The target was Cx9C motif-containing protein 4, mitochondrial, from Scleractinia: MSGSKRLPCQKEACAIQKCLQEYSYQEDRCQDVIEAMKKCCFRNSAINTDLCLGFKKEFEQWKVANSEK

The starting binder was a nanobody, numbered sequentially along its chain: QVQLVESGGSLVQPGGSLRLSCAASGRTSSISSIGWFRQAPGKEREFVAAISWSGGATNYADSAKGRFTLSRDNTKNTVYLQMNSLKPDDTAVYYCAAMHIFLLSSREEYYAYWGQGTQVTVSS

Predicted complex (target, then binder):
């Protein structure tokens, strides 16, 4: 993946694609890179961007579990 | 923004075939994958199959393998679900959904956009 603009968490999204291609799209074998993507998306500045929209529900759950100041 | 519209659902006899369509509009260049889910009355919505928007990669649930085939027509921003050898257990409302991440996931929460559904009924 290349381009003149960087999307939030674009590197993490590309890592998912690479891992899936390596393991014949077996998501269970790619959980580490999926979790890294989620951690990148778990920020108010990233969560509403296109790449992170599928993690909004988990972000709300994560915020409750990690109520911090 | 992405909008999805399913079509092609109908009543068919067991053993029959049916092709569902999922037409995408809006910011379709931002789609990475399309998934199909189904929900029978009184049951939870379940994964059927997913296809990558650009790469032709697919993931089929066990219930779909060997009977259902995904394909796409990028000139029309449309994904097709060809369903063969239909059984009464395939009766459900079928939904297509879109995701911005390159995953062929069975997890419905990863899909950001959903269509309205199309009814498939398999009855003798």
């Amino acid at each position: 993946m290349s381009g003149s603009k960087r999307l939030p968490c674009q590197k993490e999204a590309c890592a998912i694609q690479k891992c899936l291609q390596e393991y014949s799209y077996q998501e269970d074998r790619c959980q580490d890179v999926i979790e890294a993507m989620k951690k990148c998306c778990f920020r108010n500045s990233a969560i509403n961007t296109d790449l992170c929209l599928g993690f909004k529900k988990e972000f709300e759950q994560w915020k409750v579990a990690n109520s911090e100041k | 923004q992405v909008q999805l519209v399913e079509s092609g659902g109908s009543l068919v006899q067991p053993g029959g075939s049916l092709r569902l369509s999922c037409a995408a509009s809006g910011r379709t260049s931002s789609i990475s994958s399309i998934g199909w889910f189904r929900q029978a009355p009184g049951k939870e919505r379940e994964f059927v199959a997913a296809i990558s928007w650009s790469g032709g990669a697919t993931n089929y649930a066990d219930s779909a393998k060997g009977r259902f085939t995904l394909s796409r027509d990028n000139t029309k921003n449309t994904v097709y679900l060809q369903m063969n050898s239909l059984k009464p257990d395939d009766t459900a409302v079928y939904y297509c959904a879109a995701m911005h991440i390159f995953l062929l996931s069975s997890r419905e929460e990863y899909y950001a956009y959903w269509g309205q559904g199309t009814q498939v009924t398999v009855s003798s």

All structures and binding effects described here came from computation rather than measurement.

## Step 1: CDR1 and CDR3

S30T/F102M/L104Q made predicted binding weaker than in the starting design, the first incumbent. The binder's Phe102 and Leu104 had both rested on target Tyr25, while its Ser30 grazed target Asp50. The variant could not be placed reliably, but disturbing the nonpolar cover on that tyrosine was a plausible cause.

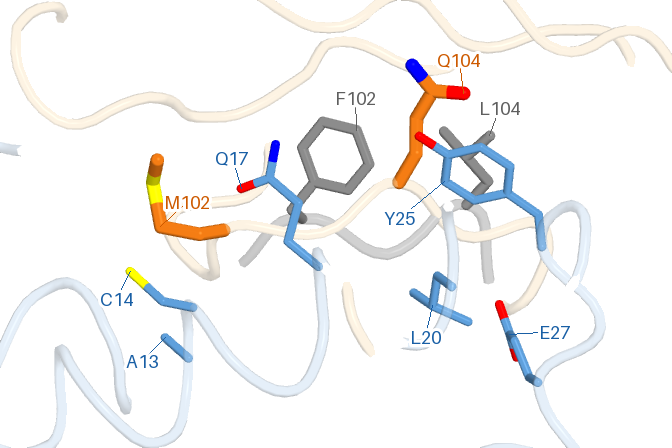
F102M and L104Q near target Gln17, Tyr25 and Glu27, with old side chains gray, new ones orange and target residues blue. The close-ups each come from a single predicted structure, whose polar contacts are dashed; a bond that most other predictions lack is treated as absent in the text.

## Step 2: Positions 101, 102 and 109

Computed binding strength for I101S/F102N/E109D was lower than for the incumbent. The binder's Ile101 had lain against target Met37, Leu51 and Phe55, and its Phe102 against target Gln17 and Tyr25. No dependable pose emerged; smaller polar side chains probably covered these surfaces poorly.

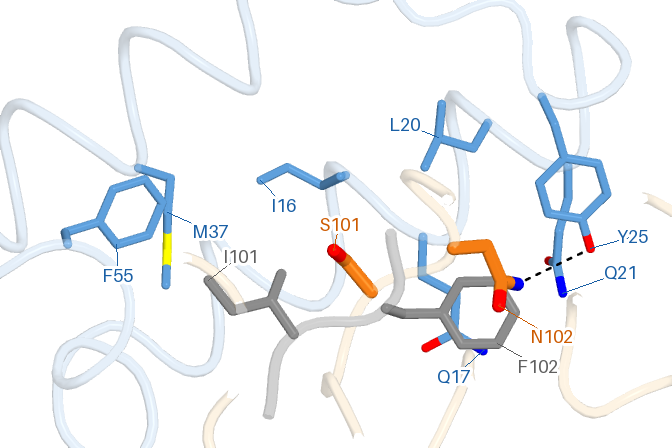
I101S and F102N with target Gln17, Tyr25, Met37 and Phe55.

## Step 3: CDR2 and CDR3

G55D/F102L/E109D produced a predicted gain in binding and became the incumbent. Where glycine had made no lasting contact, binder Asp55 hydrogen-bonded to and leaned on target Tyr25. Binder Leu102 kept the phenylalanine's partners, and Asp109 settled against target Lys57. Binder Tyr110 also gained a hydrogen bond to target Glu58, although Leu103 and Ser105 gave up some contacts. The added polar interactions may have outweighed those losses.

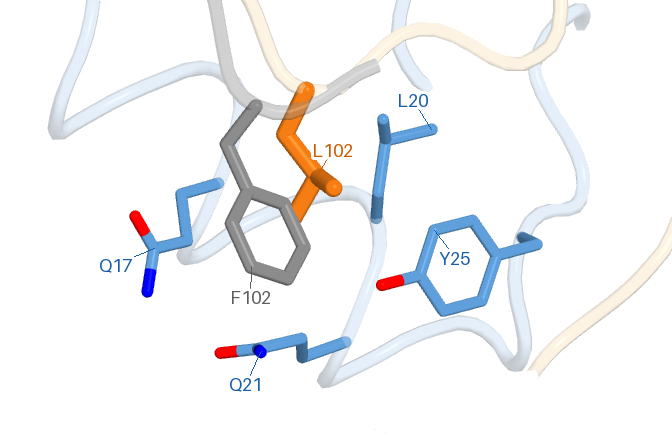
F102L among target Gln17, Leu20, Gln21 and Tyr25.

## Step 4: Positions 103 and 107

L103V/R107E strongly destabilized the modelled complex, leaving its geometry uncertain. The binder's Leu103 had touched target Ile34, which a shorter valine might not reach. Its Arg107 had formed a salt bridge with target Glu58, so reversing the charge could have turned attraction into repulsion.

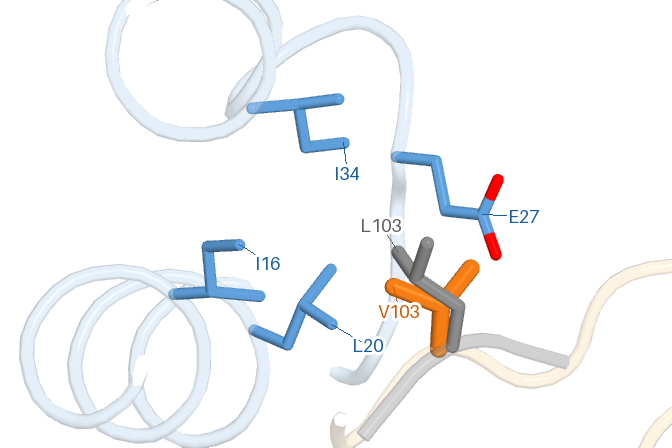
L103V with target Ile16, Leu20, Glu27 and Ile34.

## Step 5: Positions 100 and 105

The H100N/S105T variant was predicted to bind better than the incumbent and replaced it. Binder His100 had simply rested on target Asp50 and Leu51; Asn100 kept the leucine contact and hydrogen-bonded to the Asp50 backbone, as a short amide readily can. Binder Thr105 only brushed target Glu27, with which Leu103 regained contact.

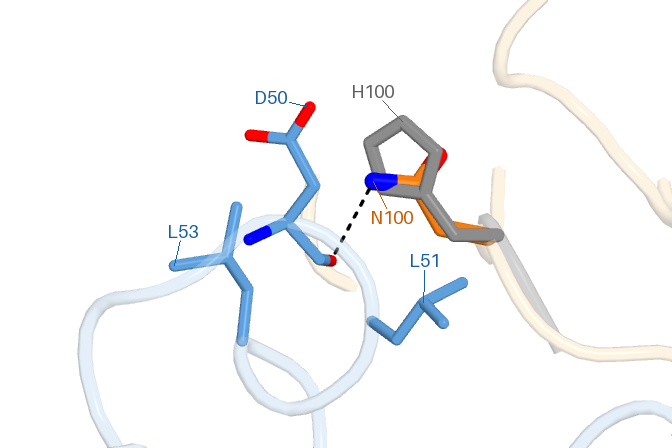
H100N beside target Asp50, Leu51 and Leu53.

## Step 6: Positions 100, 107 and 110

N100Q/R107N/Y110H severely compromised predicted affinity. The binder's longer Gln100 lost the hydrogen bond to the target's Asp50 backbone, and Asn107 made no stable contact. Binder His110 retained target Phe55 and Glu58 but lacked the tyrosine's hydrogen bond to Lys38. A new salt bridge from binder Asp109 to target Lys57 apparently could not compensate.

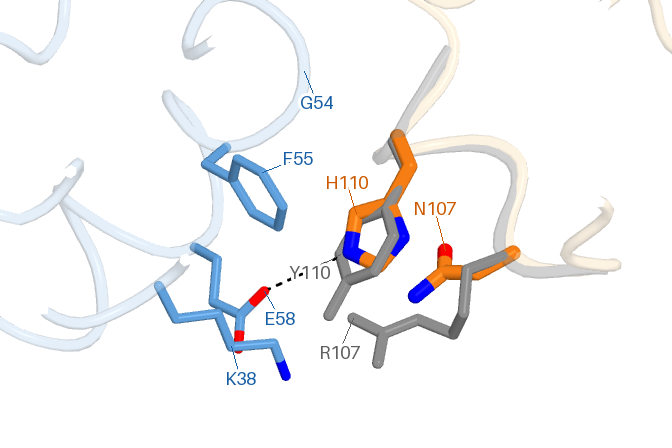
Y110H and R107N with target Lys38, Phe55 and Glu58.

## Step 7: Positions 103 and 109

L103E/D109V made computed binding much weaker, with no trustworthy pose. The binder's Leu103 had sat against target Glu27 and Ile34, an acid and a hydrocarbon that would both make poor neighbours for glutamate. Valine at binder position 109 also removed a negative charge beside target Lys57.

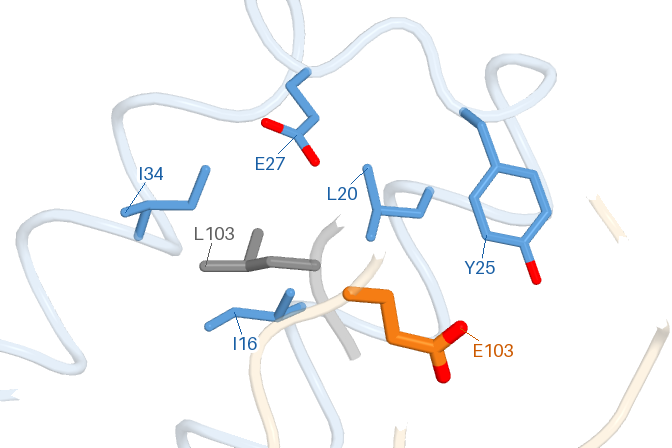
L103E laid onto the earlier design's pose, near target Leu20, Glu27 and Ile34.

## Step 8: Positions 102 and 110

Predicted binding strength for L102K/Y110T fell far below the incumbent's, and the binding mode was unresolved. Lysine put a charge where binder Leu102 had covered target Gln17 and Tyr25. Threonine was probably too short to replace binder Tyr110, which had lain on target Phe55 while hydrogen-bonding to Lys38 and Glu58.

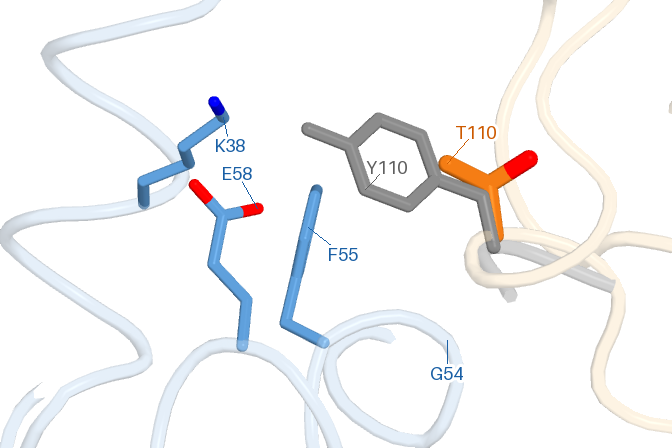
Y110T laid onto the earlier design's pose, near target Lys38, Phe55 and Glu58.

## Step 9: Positions 101 and 102

Introduced into the incumbent, I101Q/L102M produced a large predicted loss in binding. Binder Gln101 stayed on target Phe55 but traded nonpolar contact with Leu51 for a hydrogen bond to its backbone. Binder Met102 kept the leucine's partners and added target Gln21. The contacts alone did not explain the drop, though burying an amide may have been costly.

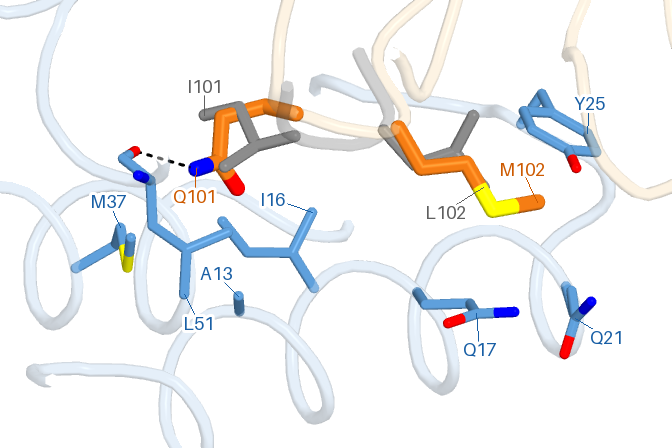
I101Q and L102M with target Gln17, Gln21, Tyr25 and Leu51.

## Step 10: Positions 52 and 102

S52M/L102Q greatly destabilized the computed complex. Both original binder residues had touched target Tyr25. The variant's placement was unclear, but methionine may have crowded that ring, while glutamine offered it a more polar surface than leucine had.

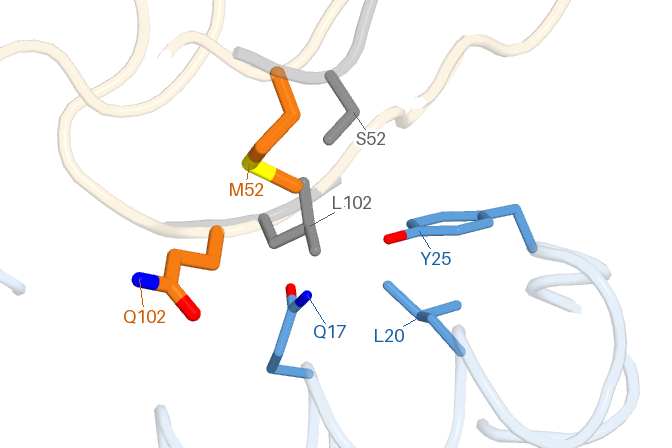
L102Q and S52M around target Gln17, Leu20 and Tyr25.

## Step 11: Positions 107 and 110

Next to the incumbent, R107A/Y110F was expected to bind far worse, and it yielded no credible pose. Phenylalanine kept the ring of binder Tyr110 but lacked the hydroxyl that had bonded to target Lys38 and Glu58. That omission may have mattered, although the binder's Arg107 was removed at the same time.

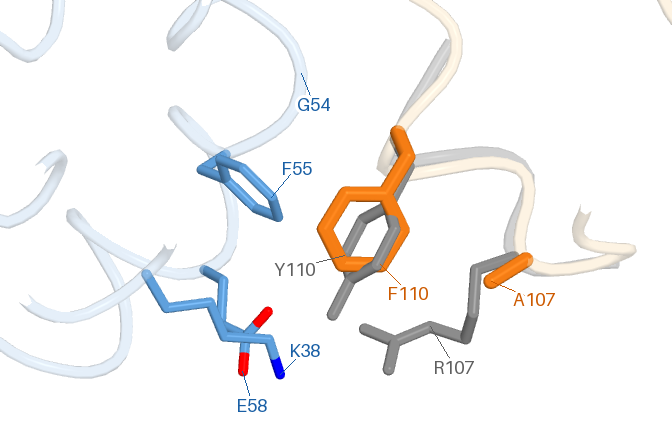
Y110F and R107A laid onto the earlier design's pose, near target Lys38, Phe55 and Glu58.

## Step 12: Positions 103 and 109

L103N/D109R sharply reduced predicted affinity, and the binder's position became uncertain. Asparagine was likely a poor substitute for binder Leu103 against target Ile34. Arginine replacing binder Asp109 might have suited target Glu58, but risked repelling the adjacent Lys57.

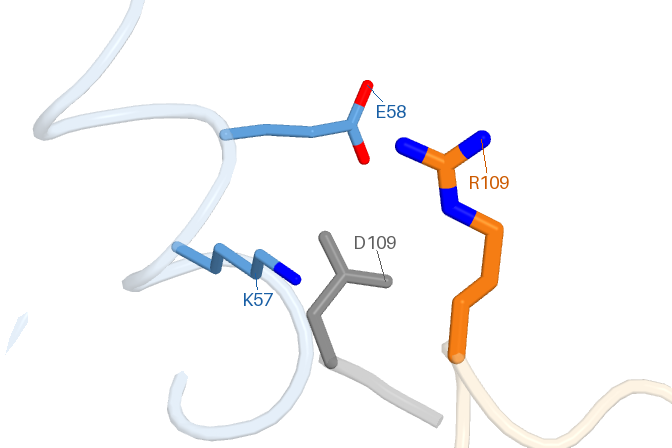
D109R beside target Lys57 and Glu58.

## Step 13: Positions 99 and 105

M99I/T105S made modelled binding weaker. Neither residue at binder position 99 engaged the target consistently, and Ser105 skimmed target Glu27 just as threonine had. Binder Tyr110 lost its hydrogen bond to target Glu58, suggesting an indirect effect on the loop.

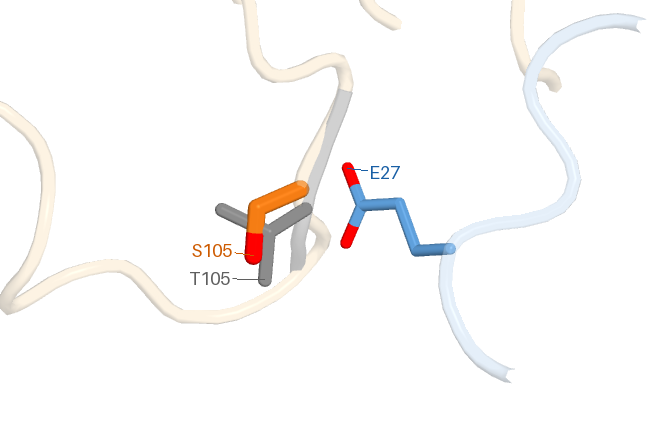
T105S next to target Glu27.

## Step 14: Positions 107 and 109

Computed binding strength for R107E/D109E was far lower than for the incumbent. Binder Arg107 had been close to the like-charged target Lys38, yet Glu107 found no stable partner, and Glu109 merely preserved the contact with target Lys57. Extra negative charge in the region of target Glu58 may have been unfavorable.

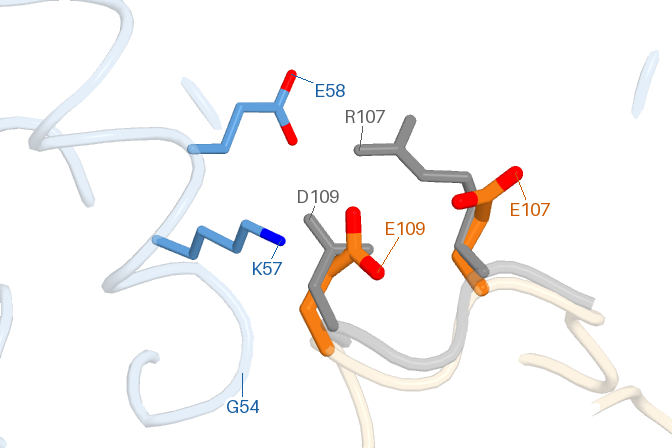
D109E and R107E with target Gly54, Lys57 and Glu58.

## Step 15: Positions 101, 102 and 104

I101V/L102A/L104D produced a steep predicted loss in binding and no well-defined pose. The first two mutations shrank binder side chains that had covered target Leu51, Phe55 and Tyr25. The third put an acid in place of binder Leu104, beside target Glu27. Lost packing and repulsion could both have contributed.

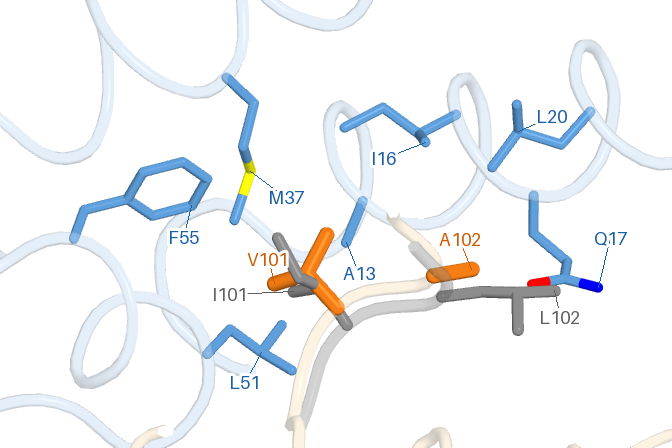
I101V and L102A with target Gln17, Leu20, Leu51 and Phe55.

## Step 16: Positions 101 and 104

I101Y/L104K markedly destabilized the predicted complex, which had no reliable arrangement. Tyrosine may have been too bulky for the space binder Ile101 filled against target Leu51 and Phe55. Lysine replaced the nonpolar binder Leu104 on target Tyr25 with a flexible, charged chain.

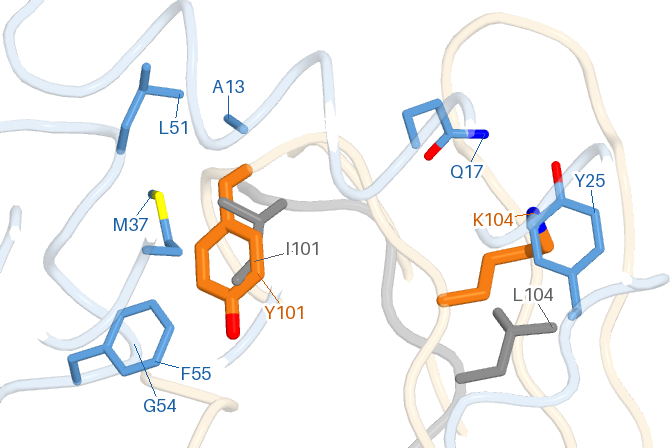
I101Y and L104K with target Tyr25, Leu51 and Phe55.

## Step 17: Positions 57 and 113

The A57Y/Y113M variant was computed to bind better and became the incumbent. Binder Tyr57, in CDR2, kept the alanine's contact with target Tyr25 and added a hydrogen bond to the Ser24 backbone, a plausible benefit of its greater reach. Binder Met113 gave up only a marginal contact with target Leu53, while Leu103 lost touch with target Glu27.

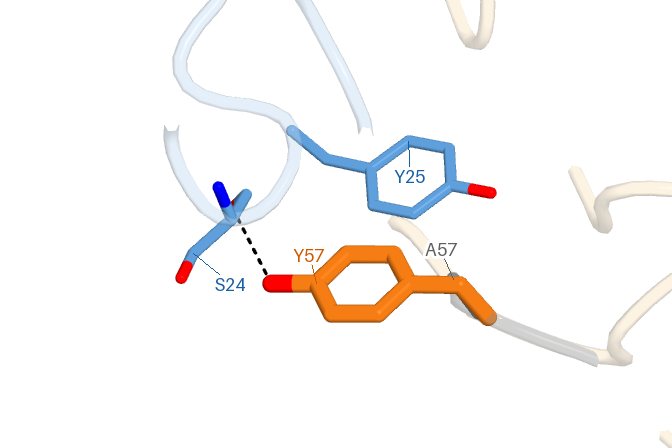
A57Y beside target Ser24 and Tyr25.

## Step 18: CDR1 and CDR2

R27G/S52N/Y57R heavily compromised predicted affinity. Binder Arg57 reproduced the tyrosine's contacts, but Gly27 forfeited the salt bridge to target Asp50. Binder Asn52 and Asp55 both disengaged from target Tyr25, and Asn100 left target Leu51. These scattered losses probably added up.

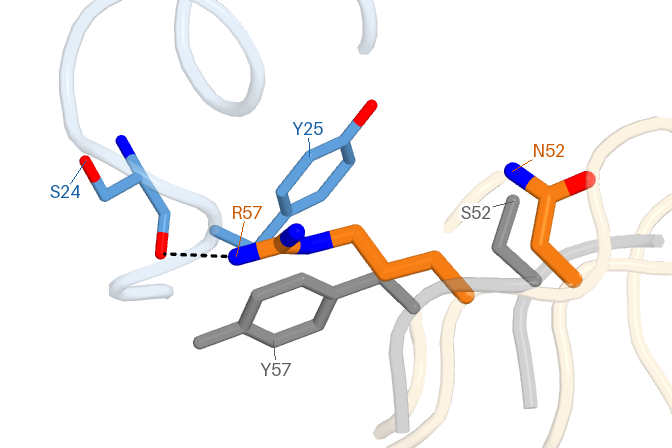
Y57R and S52N near target Ser24 and Tyr25.

## Step 19: Positions 102 and 110

L102T/Y110Q made predicted binding weaker. Binder Thr102 held target Gln17 and Tyr25 but no longer reached Leu20. Binder Gln110 only skimmed the target, without the tyrosine's hydrogen bonds to Lys38 and Glu58. A new hydrogen bond from binder Ser54 to target Gln17 seemingly fell short of offsetting this.

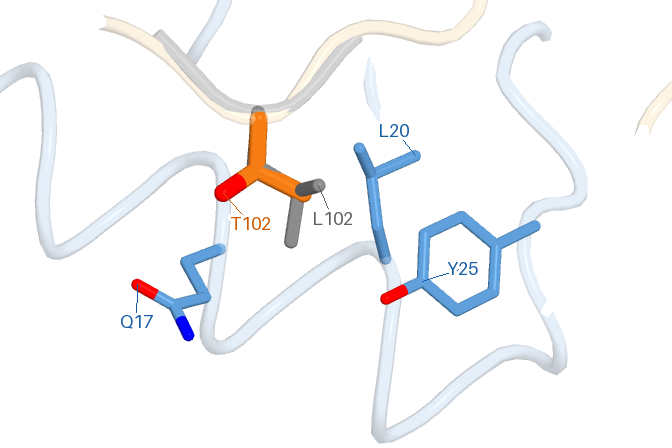
L102T with target Gln17, Leu20 and Tyr25.

## The resulting design

The best design overall came from step 17 and carried G55D/A57Y/H100N/F102L/S105T/E109D/Y113M: QVQLVESGGSLVQPGGSLRLSCAASGRTSSISSIGWFRQAPGKEREFVAAISWSDGYTNYADSAKGRFTLSRDNTKNTVYLQMNSLKPDDTAVYYCAAMNILLLTSREDYYAMWGQGTQVTVSS

It was predicted to bind far better than the start, with moderate confidence in its interface. Because mutations always came in groups, their individual contributions remained inferences.

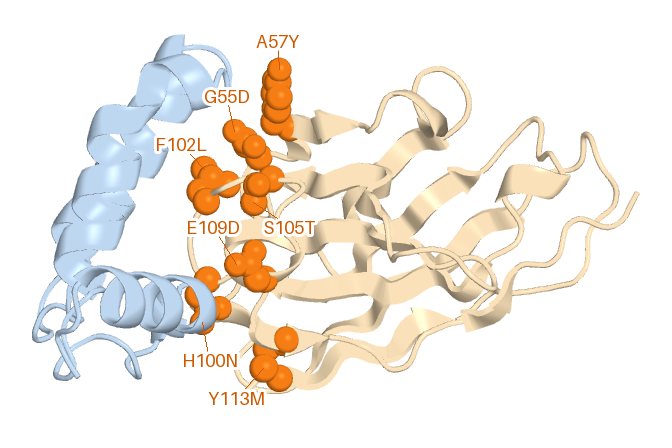
The final complex, with the target pale blue, the binder pale orange and side chains differing from the start as orange spheres.

## What the target favored

The predictions favored a nonpolar, medium-sized CDR3 core: binder Ile101 on target Leu51 and Phe55, Leu102 on Gln17, Leu20 and Tyr25, Leu103 on Ile34, and Leu104 on Tyr25. From CDR2, a small Ser52, a hydrogen-bonding Asp55 and a long Tyr57 also surrounded target Tyr25.

Around that core, the predictions favored polar side chains of suitable reach and charge. Binder Arg27 and Asn100 engaged target Asp50, Arg107 paired with target Glu58, and Asp109 lay against target Lys57. Binder Tyr110 supplied both a ring for target Phe55 and a hydroxyl for Lys38 and Glu58.

The changes to avoid, on these predictions, were shrinking the core, making it polar or charged, and replacing binder Arg107 or Tyr110, since every variant that did so fared worse.